# A nanobody against a Cetobacterium FMN-binding domain-containing protein

Target protein, possibly a single domain: MKKILIFSFLISTLTFSSESIGVGKDDKYGYEIKLKLEKDSNGKIKNIEILEDNTKKSISRKALPKLIAEAKIKNSADIDSIAGATYTSDVFKKALKAALENTK

Starting nanobody (VHH): EVQLVESGGGLVQAGGSLRLSCAASGSDSDLIVSRWYRQAPGKQRELVASITFLGSTDYVDSVKGRFTISRDNAENTLYLQMNSLKPEDTAVYYCWDLYYGDGIREYWGQGTQVTVSS

The two are predicted to dock like this:
């Protein structure tokens, strides 16, 4: 009786994600945000890491987490600003738009 | 410290509706995002719906068009309206909030059972 050897080839599906850097600046005050964007293999925003932020920290500490959550849900830089954090919001949106354009 | 308490679960026939509530004890001024999760018997906990501070929402495909997440910021209460319920919606439902305070902190409710009979 021949034993049938079943060779199971484990095909590892590699999940590819992309990373890019975006820098946003305002025109008036020299505020700048630099962020790292990670997208999953479906093109969805997976992670946004703030690398540099020279905006007002008392404002940006509260605003940036909310902006990041909004961008992830909308999968877009075209998001509403946070009331009371207009410059942080604008600079963040510019930085994210730049990062999105860099990753295709 | 934030505490989350779910209510509104129960037994319902297929095609029926339930509205889940999650009351938060604490300020929502630092709220980042709220979510509903569910865990069916023998399965891992899965995300059902999310709502951001600004009111943007997202849903898992299996509940789109049937479930609606909303939040009443004045009452500090998160809701899940569940319509056209199916037996596969049977699970323990958990609310989850993410807050900014002294750091970013997540909070979980204790869960409420939803059982959908055929």
């Amino acid at each position: 009786m021949k034993k049938i050897l079943i060779f199971s080839f484990l095909i590892s599906t590699l999940t590819f994600s992309s990373e890019s850097i975006g820098v946003g600046k305002d025109d008036k005050y020299g505020y700048e945000i630099k962020l790292k964007l990670e997208k999953d293999s479906n093109g969805k925003i997976k992670n946004i890491e703030i690398l540099e932020d020279n905006t007002k920290k008392s404002i940006s500490r509260k605003a940036l987490p909310k902006l990041i959550a909004e961008a992830k849900i909308k999968n877009s830089a075209d998001i509403d600003s946070i009331a009371g954090a207009t410059y942080t919001s604008d600079v963040f949106k510019k930085a994210l738009k730049a990062a999105l354009e860099n990753t295709k | 410290e934030v505490q989350l308490v779910e209510s509104g679960g129960g037994l319902v026939q297929a095609g029926g509706s339930l509205r889940l509530s999650c009351a938060a004890s604490g300020s929502d001024s630092d709220l980042i995002v709220s979510r509903w999760y569910r865990q069916a018997p023998g399965k891992q906990r899965e995300l059902v719906a999310s709502i951001t501070f600004l009111g943007s929402t997202d849903y898992v495909d299996s509940v789109k068009g049937r479930f609606t997440i909303s939040r009443d910021n004045a009452e500090n209460t998160l809701y899940l309206q569940m319509n056209s319920l199916k037996p596969e919606d049977t699970a323990v439902y958990y609310c989850w909030d993410l807050y900014y305070g002294d750091g970013i902190r997540e909070y979980w409710g204790q869960g409420t059972q939803v059982t959908v009979s055929s």

## The site

The site is mostly helical: target residues Arg61, Lys62, Ala63, Pro65, Lys66, Ala69, Glu70, Ile73 and Lys74, joined by loop residues Asp80, Ser81 and Ile82. Numbering is sequential along each chain and follows no antibody scheme. All structures and binding effects here are computational predictions, with no experimental measurements behind them.

Each design is built on and compared with the reference, the best design so far. Swaps are always in the nanobody.

## Tyr100 and CDR1

Y100F changes a CDR3 tyrosine that hydrogen-bonds to target Arg61 and lies against Arg61 and Lys62. The design underperforms badly in silico and is dropped. It has no reliable pose, and since only the hydroxyl is removed, that group probably supplies an important polar anchor.

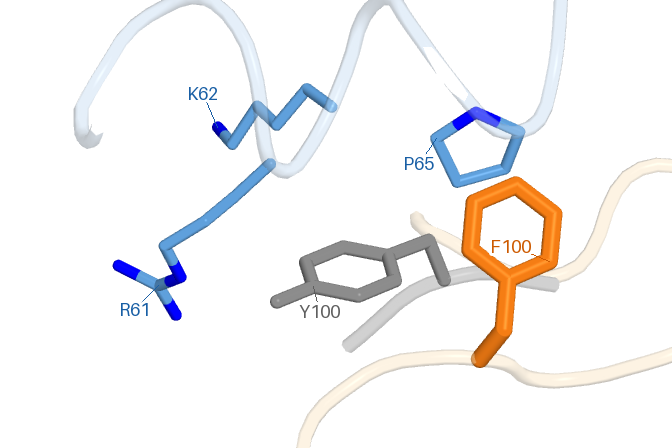
Y100F overlaid on the earlier pose near Arg61, Lys62 and Pro65, with the old side chain gray, the new one orange and target residues blue. These views use one predicted model apiece and draw its polar contacts as dashes; the discussion ignores those that don't recur across predictions.

V33L lengthens a CDR1 residue that just grazes target Ala69. The modelled interaction gets stronger, and this design becomes the reference. Leu33 makes no lasting target contact here, so contacts do not explain the gain; the larger hydrophobic side chain may support the neighboring loops.

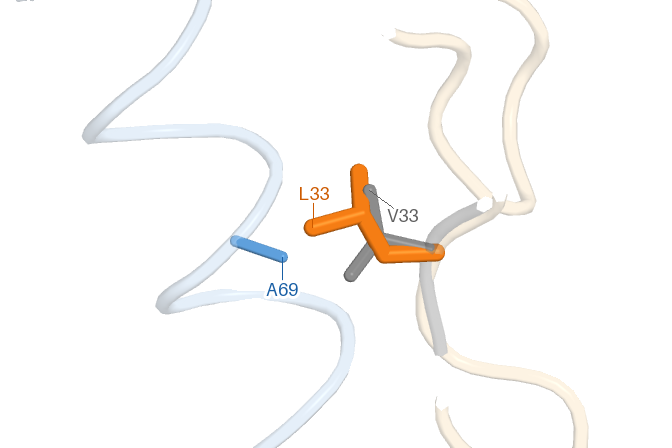
V33L beside target Ala69.

S29E replaces a CDR1 serine whose hydrogen bond to target Lys66 involves the backbone. Predicted binding is essentially unchanged, and Ser29 stays. Glu29 forms no stable contact despite the site's lysines, suggesting that the original bond is dispensable.

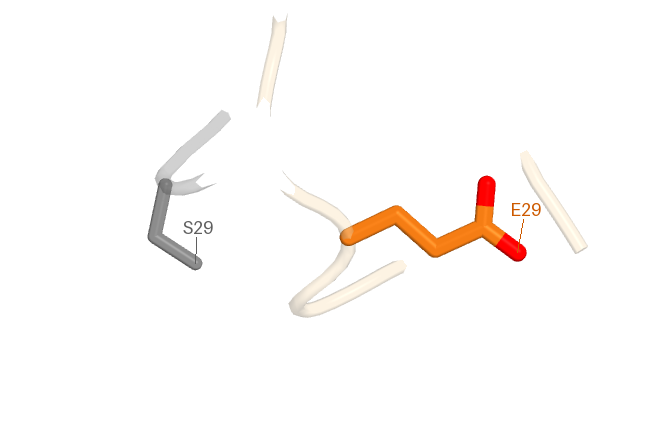
S29E, with the old binder overlaid on the new pose.

I32S alters a CDR1 residue resting against target Pro65 and Lys66. The swap is computed to be strongly unfavorable and is discarded. Ser32 only skims Pro65, Lys66 and Ala69. Binder Thr52 picks up Ala69, while Tyr100 trades its packing on Arg61 for Pro65. These adjustments apparently cannot replace isoleucine's hydrophobic cover over the proline ring and lysine stem.

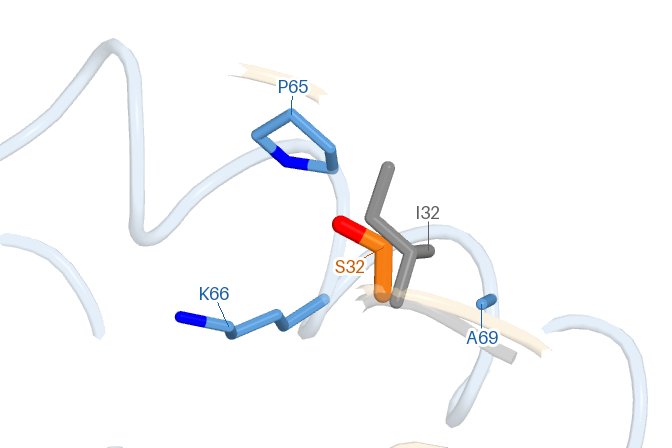
I32S with target Pro65, Lys66 and Ala69.

## CDR2 between helix and loop

T52I + L54N changes two CDR2 residues. Thr52 hydrogen-bonds to target Glu70 and contacts Glu70 and Ile73, while Leu54 nestles against Glu70, Asp80 and Ile82. The modelled interaction gets much weaker, so neither swap is kept. No dependable pose emerges. Losing the threonine hydroxyl or leucine's nonpolar bulk could each be responsible.

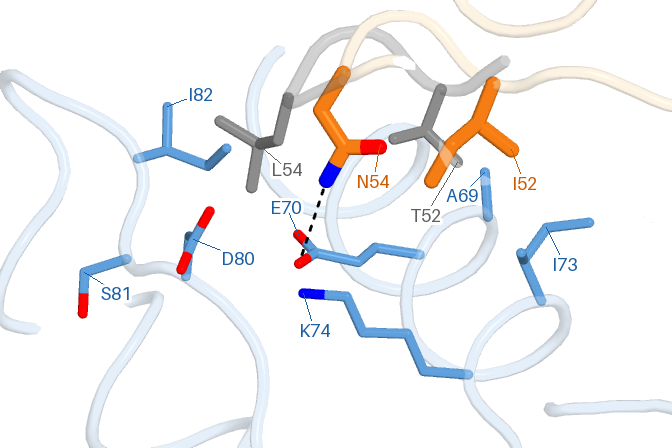
T52I + L54N among target Ala69, Glu70, Ile73, Lys74, Asp80, Ser81 and Ile82.

In L31Q + F53D, the outgoing CDR1 leucine brushes target Lys66, and the CDR2 phenylalanine leans on Lys66 and Ile82. This pair falls far short of the reference in silico and is set aside. The model cannot place it with confidence. Aspartate is a plausible cause, being a poor partner for Ile82, but the two swaps cannot be separated.

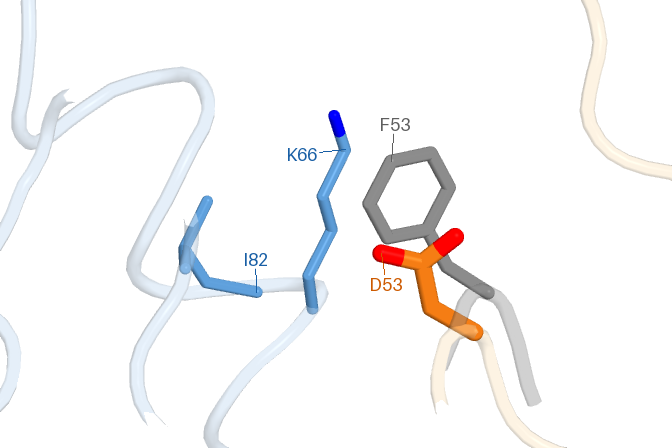
F53D overlaid on the earlier pose beside target Lys66 and Ile82.

L54R puts a positive charge where leucine meets target Glu70, Asp80 and Ile82. The computed effect is highly unfavorable, and Leu54 remains. Despite two nearby acids, no convincing pose forms. The spot probably calls for a compact hydrophobic shape more than a complementary charge.

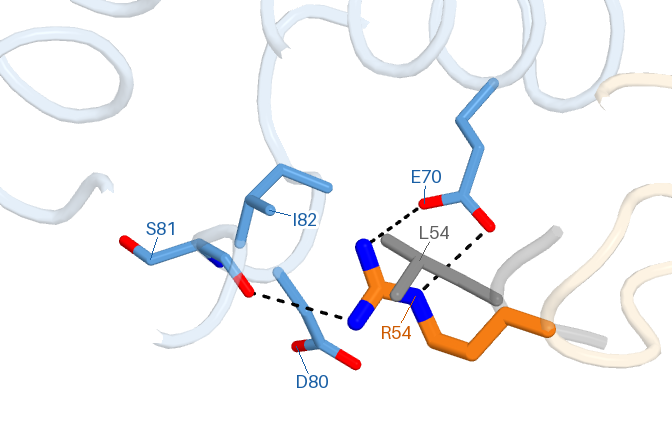
L54R with target Glu70, Asp80, Ser81 and Ile82.

F53H + L54F replaces both Phe53, against target Lys66 and Ile82, and Leu54, against Glu70, Asp80 and Ile82. The design underperforms by a wide margin in silico and is not retained. Its placement is uncertain. Histidine may be too polar or phenylalanine too bulky, and either could disturb the packing around Ile82.

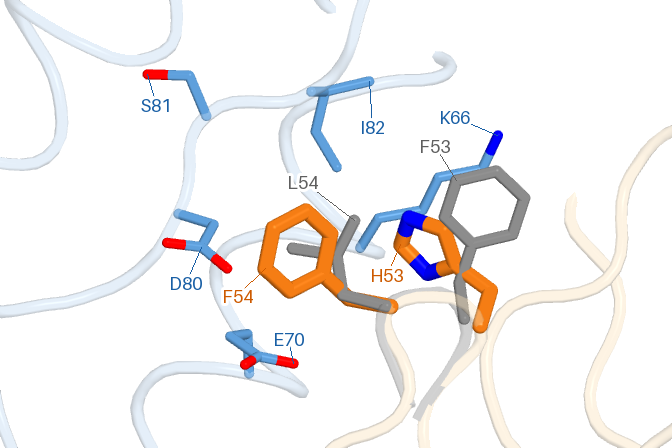
F53H + L54F overlaid on the earlier pose near target Lys66, Glu70, Asp80, Ser81 and Ile82.

## Around CDR1 and CDR3

L31F + Y99R swaps the leucine that brushes target Lys66 and a CDR3 tyrosine with no regular target contact. The design outperforms the reference in silico and takes its place. Phe31 still only brushes Lys66, and Arg99 finds no stable partner. Elsewhere, binder Asp30 adds a salt bridge to Lys66, and Tyr100 gains a hydrogen bond to the Lys62 backbone while giving up its packing on Arg61. The benefit therefore looks indirect, perhaps through repositioned loops, and cannot be assigned to either swap alone.

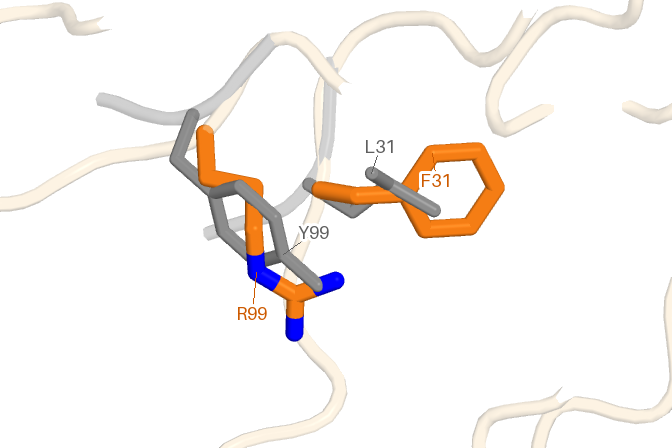
L31F + Y99R, with the old binder overlaid on the new pose.

R105T shortens a CDR3 residue that has no sustained contact with the target. The computed effect is neutral, and the reference stands. Thr105 is equally unengaged, consistent with a position that contributes little.

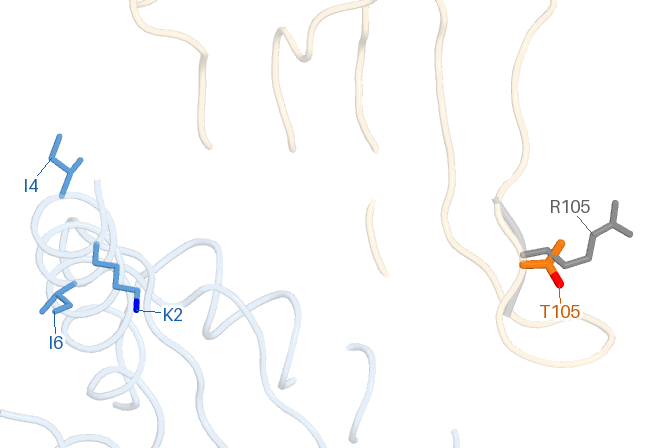
R105T with target Lys2, Ile4 and Ile6.

W96L replaces a tryptophan at the base of CDR3, also without a persistent target contact. The modelled interaction gets weaker, so Trp96 stays. Leu96 gains no partner, and binder Tyr100 settles against Arg61 again. Direct contacts do not account for the loss; the large ring may brace CDR3.

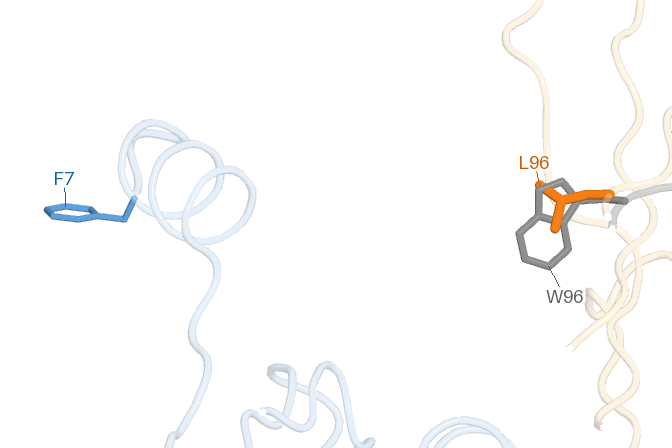
W96L with target Phe7.

L33E introduces an acid where the reference's leucine lightly touches target Ala69 and Ile73. This swap is computed to be unfavorable and is not adopted. Glu33 keeps those faint contacts, and binder Thr52 gains Ala69, but Tyr100 loses its bond to the Lys62 backbone and returns to packing on Arg61. A charge likely suits these nonpolar surroundings less well than leucine.

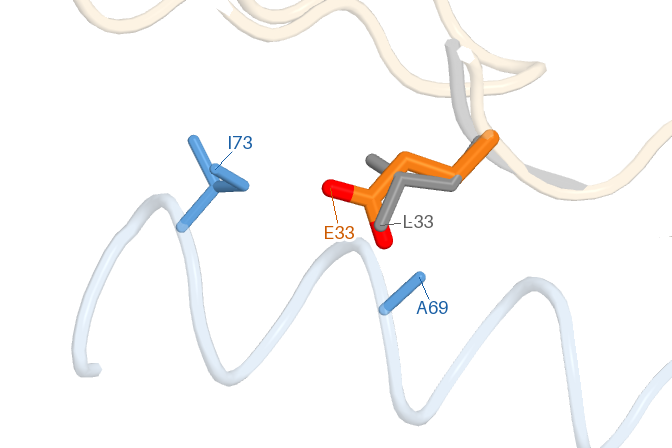
L33E beside target Ala69 and Ile73.

## CDR2 and Asp30 along the helical face

T57Y enlarges a CDR2 residue in glancing contact with target Ile73. The modelled interaction is about as strong as before, and Thr57 is retained. Tyr57 reaches Ile73 no better, so its ring appears to add no useful packing.

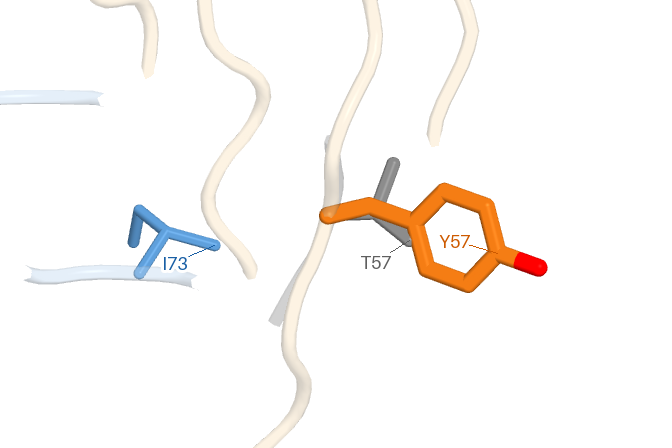
T57Y beside target Ile73.

S56N changes a CDR2 serine that hydrogen-bonds to target Glu70 and sits against Lys74. The design underperforms in silico, leaving the reference in place. Asn56 preserves both contacts, and Glu70 even gains packing from binder Thr52 and backbone hydrogen bonds from Phe53 and Leu54. The contacts thus do not explain the decline, though the larger amide might strain the turn.

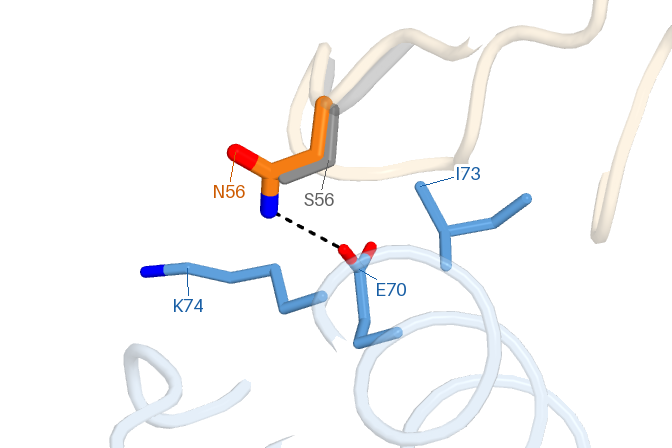
S56N with target Glu70, Ile73 and Lys74.

D30S + F53I replaces the aspartate that forms salt bridges with target Lys62 and Lys66, along with the phenylalanine against Lys66 and Ile82. The modelled interaction weakens sharply, and both swaps are left behind. No trustworthy pose is found. The lost charge pairing, the lost aromatic face or both could be the cause.

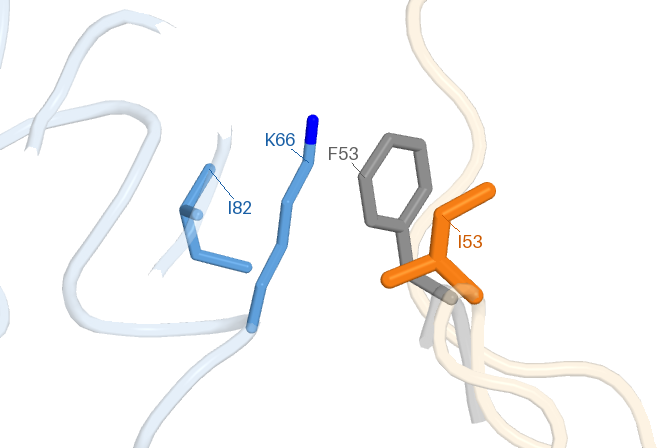
F53I beside target Lys66 and Ile82.

S56D places an acid where serine bonds to target Glu70 and touches Lys74. It is computed to be very unfavorable, so Ser56 stays. The complex has no well-defined pose. Aspartate cannot normally donate serine's hydrogen bond and probably repels Glu70, outweighing any attraction to Lys74.

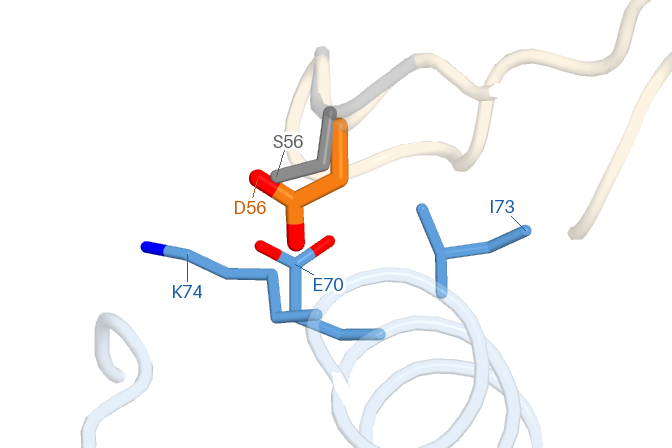
S56D overlaid on the earlier pose near target Glu70, Ile73 and Lys74.

## The assembled interface

The best design carries L31F + V33L + Y99R. It far outperforms the starting nanobody in silico, with a confidently predicted interface.

Its sequence: EVQLVESGGGLVQAGGSLRLSCAASGSDSDFILSRWYRQAPGKQRELVASITFLGSTDYVDSVKGRFTISRDNAENTLYLQMNSLKPEDTAVYYCWDLRYGDGIREYWGQGTQVTVSS

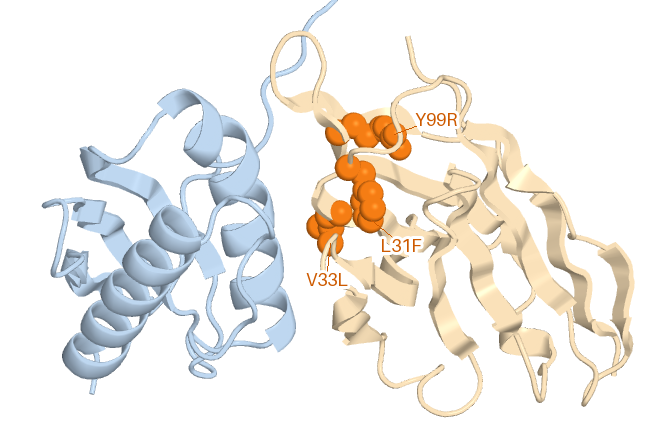
The whole final complex, with the target pale blue, the binder pale orange and side chains that differ from the start as orange spheres.

## What this target wants

The predictions favor an acid at binder position 30 facing target Lys62 and Lys66, though Asp30 is never swapped alone. They favor isoleucine's hydrophobic bulk at 32 over Pro65 and Lys66, and a tyrosine with its hydroxyl at 100 beside Lys62. Binder Ile104 on Pro65 and Asp58 on Ile73 also contribute contacts but are untested.

In CDR2, the favored pattern is small hydroxyl-bearing residues at 52 and 56 donating to target Glu70, with Phe53 and Leu54 against Ile82. The evidence for Ser56 and Leu54 includes single swaps, while that for Thr52 and Phe53 comes only from pairs.

Away from the main contacts, the models prefer Leu33, Trp96 and the Phe31 and Arg99 combination, and tolerate the swaps tried at 29, 57 and 105. They argue against acids at 33 or 56, asparagine at 56, arginine at 54, serine at 32 and phenylalanine at 100. A nearby opposite charge on this target is not reason enough to give up a well-fitted side chain.